Student: What is the target, and where is its site?

Tutor: It is a KTSC domain-containing protein from Hyphomicrobiales. The site spans two helices and neighboring loops, with acidic, basic and nonpolar side chains.

Student: The target sequence is: MHMKPVKSSMISQVGYDAAKKVLHVHFPSGAQYEYHEVEPETHLALISAKSIGQHFIKHVRGVFKHRQIEATK

The starting binder, a nanobody numbered sequentially along its chain, is: QVQLVESGGGLVQAGGSLRLSCAASGITVSNNWMAWYRQDPGKQRALVARIYRSGSTRYDDSVKGRFTISRDNAKNTVHLQMNSLKPEDTAVYYCNAFDVKTDADYWGQGTQVTVSS

Here is the predicted structure of the unmutated complex.
Amino acid sequence: MHMKPVKSSMISQVGYDAAKKVLHVHFPSGAQYEYHEVEPETHLALISAKSIGQHFIKHVRGVFKHRQIEATK
Amino acid sequence: QVQLVESGGGLVQAGGSLRLSCAASGITVSNNWMAWYRQDPGKQRALVARIYRSGSTRYDDSVKGRFTISRDNAKNTVHLQMNSLKPEDTAVYYCNAFDVKTDADYWGQGTQVTVSS
């Protein structure tokens, strides 16, 4: 799974594991989260959105179960 | 002009069933993420069920196994079959359409569901 930078002040990088349906989101603060049971079209909609940050707030955050990953150096 | 019109709400005893309907015009239900949300007094609207363009569905944990979202592409309608209703299912239910290409949301006026014990 590869993290890719995105154009957003809210999130810095997005990655997606289609086999496990896990969306990875990295924030400018260094925080890292996994979102579970995320369908491929939800990932595509997020990365193709006019505002990736607003799309994340509306359709990902608070919608999917998540856990915070401890950041590594 | 996009219009979503909900129907099928009402008063029902606990353990009963209701079927909500959402008639859409100005959009095609199969081209949008269609969803049902609920709103409790003083709270933000919360997702109850969604059907994606692929036909995949997602449900809030509290309704899994009791509610079923479906769509009828020929009639351009979306439904929420609500079985084994509980008093805590009492809320205003809203039909929502989300256009992933434009990031536009469309909302119905809502329909009241009241479940008495």
């Amino acid at each position: 799974m590869h993290m890719k930078p995105v154009k957003s002040s809210m999130i810095s990088q997005v990655g997606y594991d289609a086999a496990k349906k896990v969306l990875h989101v990295h924030f400018p603060s260094g925080a890292q989260y996994e979102y579970h049971e995320v369908e491929p079209e939800t990932h595509l909609a997020l990365i193709s959105a006019k505002s990736i940050g607003q799309h994340f707030i509306k359709h990902v955050r608070g919608v999917f179960k998540h856990r915070q990953i401890e950041a590594t150096k | 002009q996009v219009q979503l019109v909900e129907s099928g709400g009402g008063l029902v005893q606990a353990g009963g069933s209701l079927r909500l309907s959402c008639a859409a015009s100005g959009i095609t239900v199969s081209n949008n993420w269609m969803a049902w949300y609920r709103q409790d007094p003083g709270k933000q609207r919360a997702l109850v069920a969604r059907i994606y363009r692929s036909g995949s569905t997602r449900y809030d944990d509290s309704v899994k196994g009791r509610f079923t979202i479906s769509r009828d592409n020929a009639k351009n309608t979306v439904h929420l079959q609500m079985n084994s209703l509980k008093p805590e299912d009492t809320a205003v239910y809203y039909c929502n359409a989300f256009d992933v290409k434009t990031d536009a949301d469309y909302w119905g006026q809502g329909t009241q569901v009241t479940v008495s014990s």

Tutor: All structures and binding changes here are computed, not measured.

Student: We begin with p.Phe98Leu + p.Asp103Asn in the binder's CDR3. Phe98 rests against target His55 and His59, and Asp103 hydrogen-bonds to target Lys50's backbone. What happens?

Tutor: Predicted binding is weaker, and no reliable complex emerges. Losing either the aromatic ring or the negative charge could be responsible.

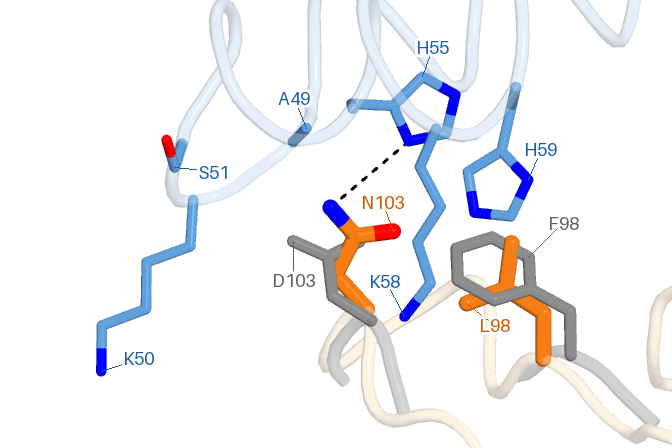
Binder p.Phe98Leu + p.Asp103Asn near target Lys50, His55 and His59, with old side chains gray, new ones orange and target residues blue. These views use one predicted model apiece and draw its polar contacts as dashes; the text follows the consensus of the predictions, so the two can differ.

Student: What about p.Ser56Ala + p.Arg58His in CDR2? Ser56 touches target Glu39, while Arg58 contacts target Val63 and Phe64 and forms a salt bridge with Glu37.

Tutor: Predicted affinity rises, making this the current lead. Ala56 and His58 keep the packing, though Arg58's polar bonds disappear. Binder Arg50 and Tyr52 gain hydrogen bonds to target His59 and Thr42, respectively, perhaps reflecting a better fit.

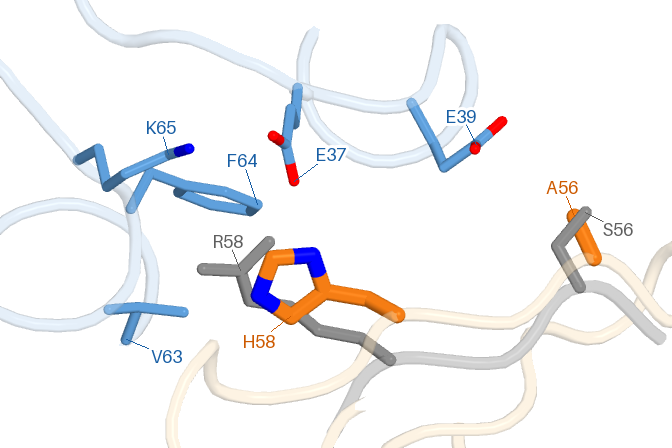
p.Ser56Ala + p.Arg58His with target Glu37, Glu39, Val63 and Phe64.

Student: Next is p.Trp33Arg + p.Thr57Arg. Trp33, in CDR1, hydrogen-bonds to target Glu41 and lies against Thr42, Ala45 and His59. Thr57 grazes target Glu39.

Tutor: Predicted affinity falls sharply, with no dependable placement. Arginine probably cannot reproduce tryptophan's broad, flat contact, though Arg57 may contribute.

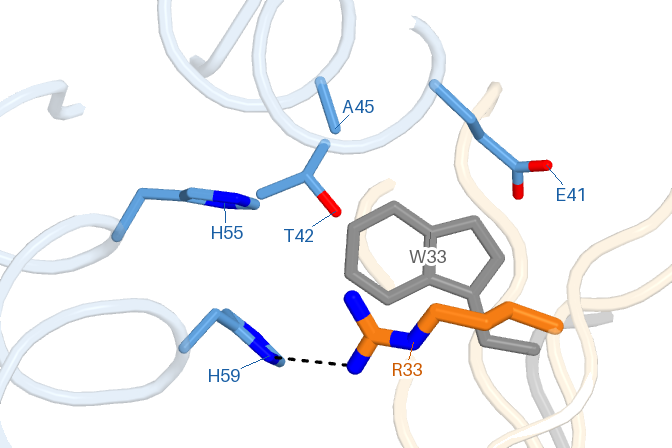
p.Trp33Arg with target Glu41, Thr42, Ala45 and His59.

Student: And p.Tyr52Gly + p.Val100Ala? Tyr52 touches target Glu39, Glu41 and Thr42, and Val100 meets target Ala45.

Tutor: This step is computed to be unfavorable, and the pose is uncertain. Both side chains shrink, plausibly leaving gaps.

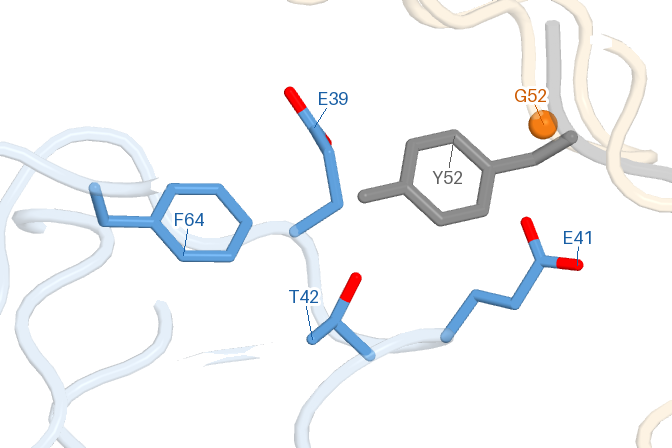
p.Tyr52Gly with target Glu39, Glu41 and Thr42.

Student: How does p.Tyr52Arg + p.Arg53Glu fare? Tyr52 lies over those glutamates, and Arg53 forms a salt bridge with target Glu41.

Tutor: Predicted binding is much weaker. There is no trustworthy structure, but Glu53 might repel Glu41.

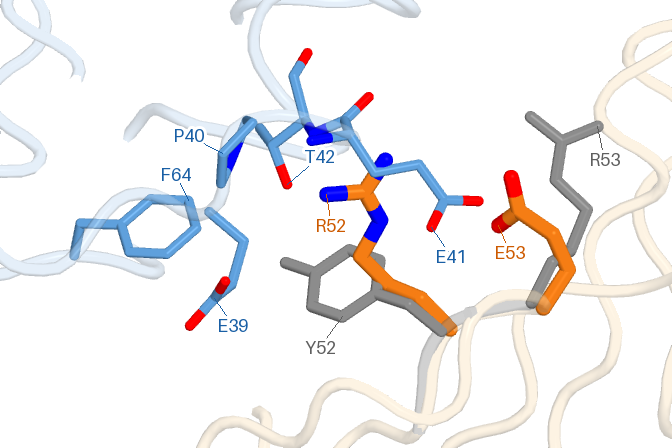
p.Tyr52Arg + p.Arg53Glu, overlaid on the earlier pose, with target Glu39 and Glu41.

Student: Consider p.Arg50Ile + p.Tyr52Trp + p.Arg53Gln. The old residues bond to target His59, Thr42 and Glu41, respectively.

Tutor: It is predicted to impair binding severely, leaving the pose unresolved. Two positive charges vanish beside an acidic surface while a larger ring arrives, and any of these could matter.

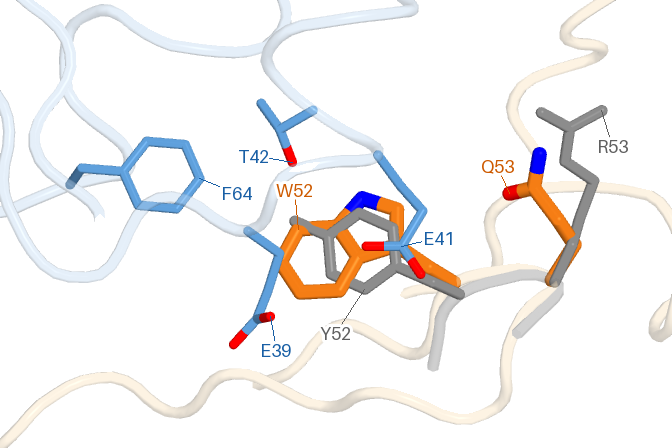
p.Tyr52Trp + p.Arg53Gln with target Glu39, Glu41 and Thr42.

Student: What of p.Arg50Thr + p.Asp103Glu? Arg50 bonds to target His59, and Asp103 now only brushes target Lys50.

Tutor: Predicted affinity falls steeply, without a credible complex. Since position 103 keeps its charge, losing arginine's reach and charge is the likelier cause.

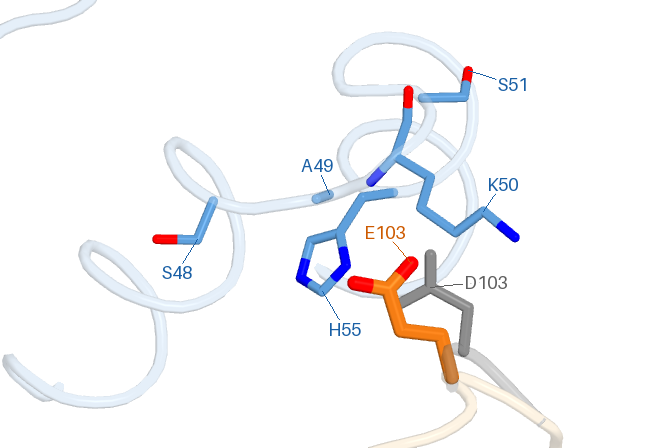
p.Asp103Glu, overlaid on the earlier pose, with target Ala49, Lys50 and Ser51.

Student: Now p.Trp33Asp + p.Arg53Thr + p.Ala56Met. Trp33 and Arg53 both engage target Glu41, and Ala56 touches target Glu39.

Tutor: That is computed to be strongly unfavorable, with no settled pose. Exchanging the large ring for an acid near Glu41 probably costs packing and adds repulsion.

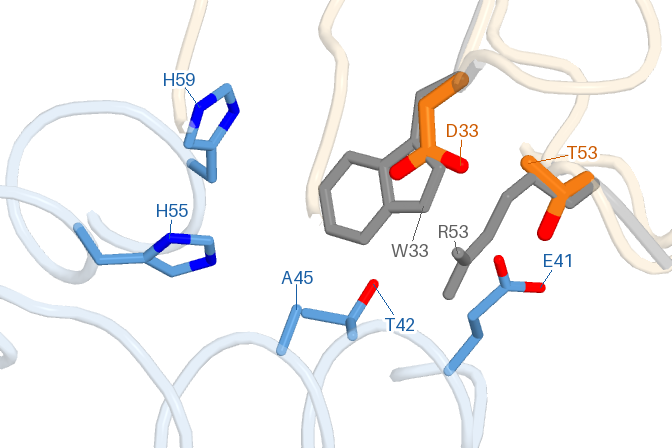
p.Trp33Asp + p.Arg53Thr, overlaid on the earlier pose, with target Glu41, Thr42 and Ala45.

Student: And p.Asp103Ser + p.Asp105Glu in CDR3? Asp103 skims target Lys50, and Asp105 pairs with target Lys58.

Tutor: Predicted binding is weaker. Glu105 keeps the salt bridge, while Ser103 has no lasting contact. Having less negative charge near these lysines may explain it.

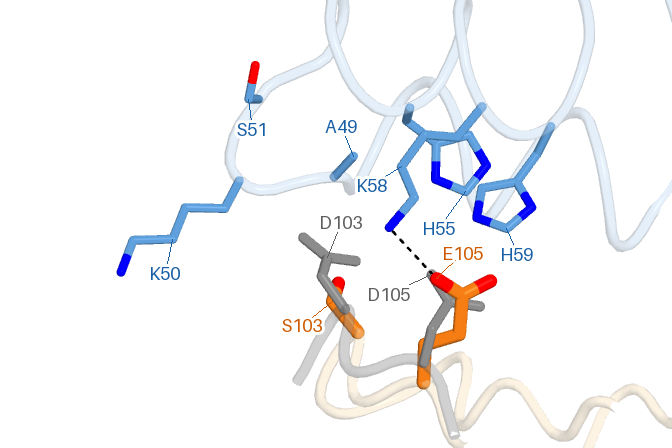
p.Asp103Ser + p.Asp105Glu with target Lys50 and Lys58.

Student: Next comes p.Tyr52Thr + p.Ala104Thr. Tyr52 covers target Glu39 and Glu41 and bonds to Thr42, whereas Ala104 makes no persistent contact.

Tutor: This is predicted to improve binding and becomes the current lead. Thr52 hydrogen-bonds to target Glu41, binder His58 to target Glu39, and binder Arg50 to target His59's backbone. These bonds may outweigh the lost ring, although Thr104, still without steady contact, could act indirectly.

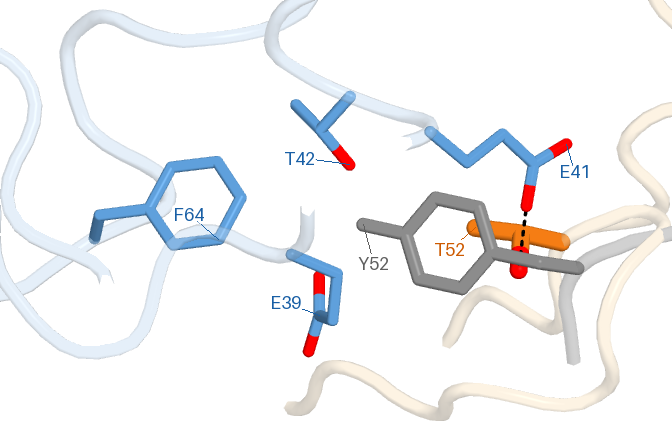
p.Tyr52Thr with target Glu39, Glu41 and Thr42.

Student: What about p.Thr52Tyr + p.Asp103Ser? Thr52 bonds to target Glu41, and Asp103 grazes target Lys50.

Tutor: Predicted affinity falls. Tyr52 covers the glutamates again and Ser103 brushes target Lys58. The three hydrogen bonds just gained disappear, and new salt bridges from the binder's framework apparently do not compensate.

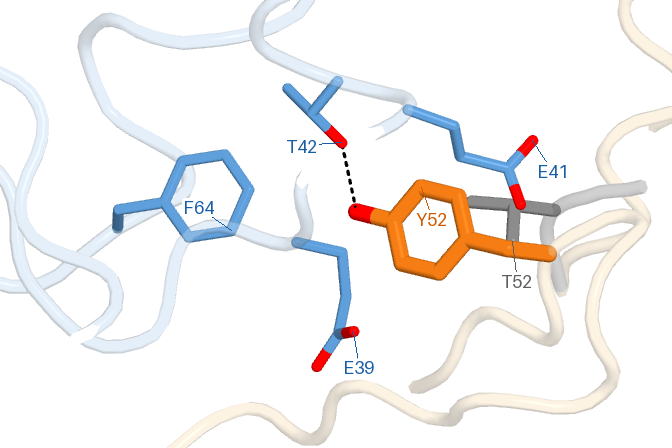
p.Thr52Tyr with target Glu39, Glu41 and Thr42.

Student: Then p.Arg50Asp + p.Ser54Gly + p.Thr102Gln? Arg50 bonds to target His59, Ser54 bonds to target Glu41, and Thr102 skims target Lys50.

Tutor: Predicted binding is far weaker, with no reliable arrangement. Reversing Arg50's charge and removing Ser54's hydroxyl could each disrupt polar contacts.

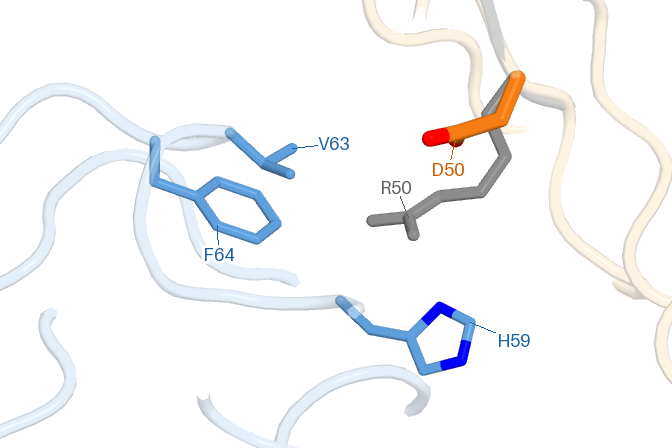
p.Arg50Asp, overlaid on the earlier pose, with target His59, Val63 and Phe64.

Student: How about p.Thr52Tyr + p.Arg53His? Both old residues engage target Glu41, Arg53 through a salt bridge.

Tutor: The pair is computed to be unfavorable. Tyr52 bonds to target Glu39 and Thr42, and His53 to Glu41. However, the salt bridge goes, as does binder Trp33's hydrogen bond to Glu41, which may account for the decline.

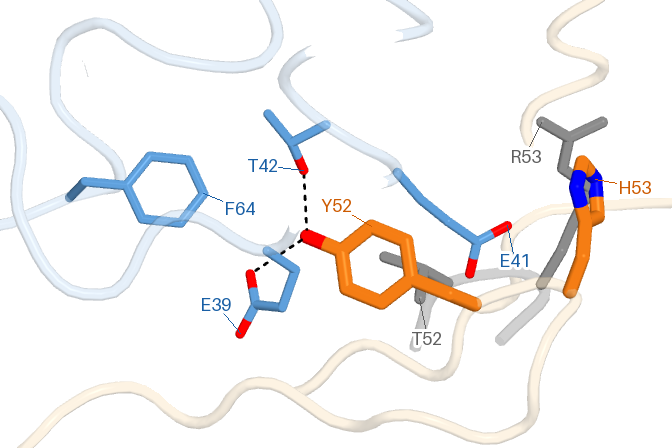
p.Thr52Tyr + p.Arg53His with target Glu39, Glu41 and Thr42.

Student: And p.Arg53Ser + p.Val100Ala + p.Asp103Leu? Arg53 pairs with target Glu41, Val100 meets target Ala45, and Asp103 brushes target Lys50.

Tutor: Predicted affinity falls markedly, and the pose is undetermined. Removing two charges and trimming a nonpolar contact may be too much at once.

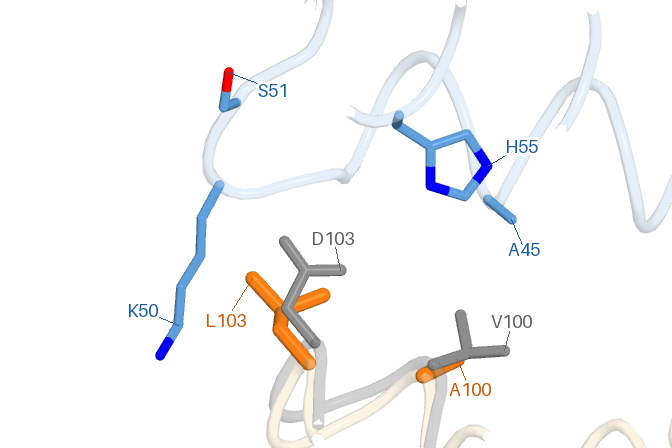
p.Val100Ala + p.Asp103Leu, overlaid on the earlier pose, with target Ala45 and Lys50.

Student: What happens with p.Thr52Tyr + p.Arg53His + p.Val100Leu? Again, the old residues hold target Glu41 and, through Val100, target Ala45.

Tutor: Predicted binding is stronger, so this is now the current lead. Tyr52 bonds to target Glu39 and Thr42, His53 only grazes Glu41, and binder His58 gains contacts with target Glu37. The same pair was computed to be unfavorable without Leu100, so leucine makes the difference here. It has no steady target contact, however, and the contacts do not explain why.

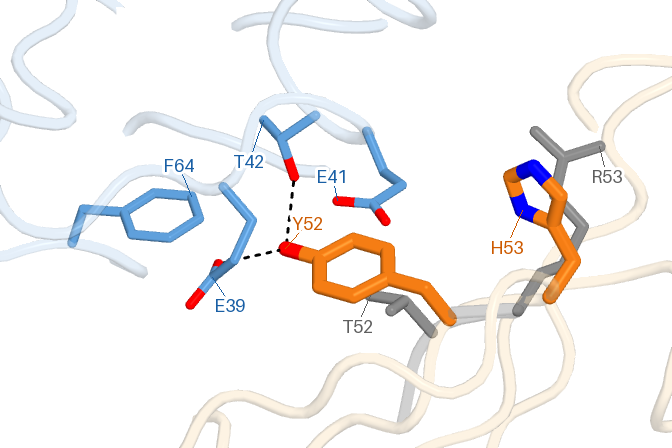
p.Thr52Tyr + p.Arg53His with target Glu39, Glu41 and Thr42.

Student: And p.Tyr52Phe + p.Phe98Ser? Tyr52 bonds to target Glu39 and Thr42, and Phe98 rests against target His55 and His59.

Tutor: It is predicted to impair binding greatly. Phe52 keeps the packing but lacks a hydroxyl for hydrogen bonding, and Ser98 scarcely reaches His59. Both losses probably count, though they cannot be separated.

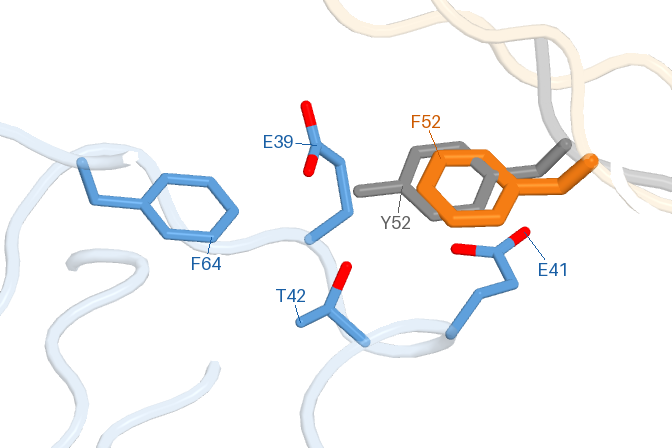
p.Tyr52Phe with target Glu39, Glu41 and Thr42.

Student: Which design is best overall?

Tutor: The current lead, which carries p.Arg53His + p.Ser56Ala + p.Arg58His + p.Val100Leu + p.Ala104Thr, with Tyr52 restored. Its predicted binding is much stronger than the starting design's, with moderate confidence in the interface.

Its sequence is: QVQLVESGGGLVQAGGSLRLSCAASGITVSNNWMAWYRQDPGKQRALVARIYHSGATHYDDSVKGRFTISRDNAKNTVHLQMNSLKPEDTAVYYCNAFDLKTDTDYWGQGTQVTVSS

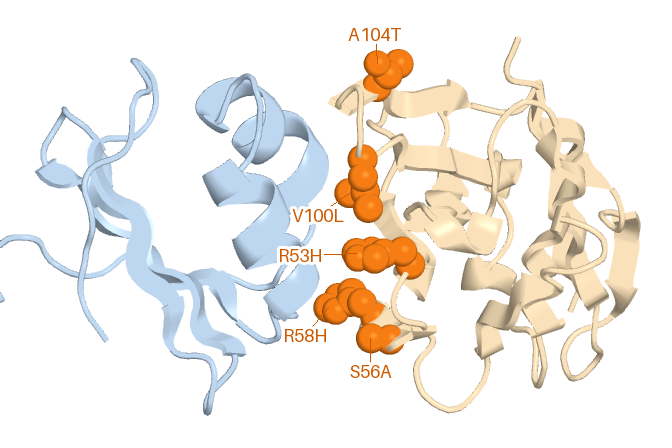
The whole final complex, target pale blue and binder pale orange, with side chains that differ from the start as orange spheres.

Student: So what does this target want from a binder?

Tutor: The predictions favor aromatic rings against its helices, with binder Trp33 across target Glu41, Thr42, Ala45, His55 and His59, and binder Phe98 against both histidines.

Along the target's acidic stretch, Glu37, Glu39 and Glu41, they favor hydrogen-bond donors: Tyr or Thr at binder position 52, depending on the other replacements, plus Ser54 and His58. Binder Arg50, which ends up bonded to target Thr42, stays in every lead. Near target Lys50 and Lys58, they favor the binder's acidic Asp103 and Asp105. Leu100 helps in the one combination tested.

They disfavor acids facing the target's glutamates, replacing binder Trp33, Arg50, Phe98 or Asp103, and shrinking Val100. Each of those changes came with others, so the individual blame remains an inference.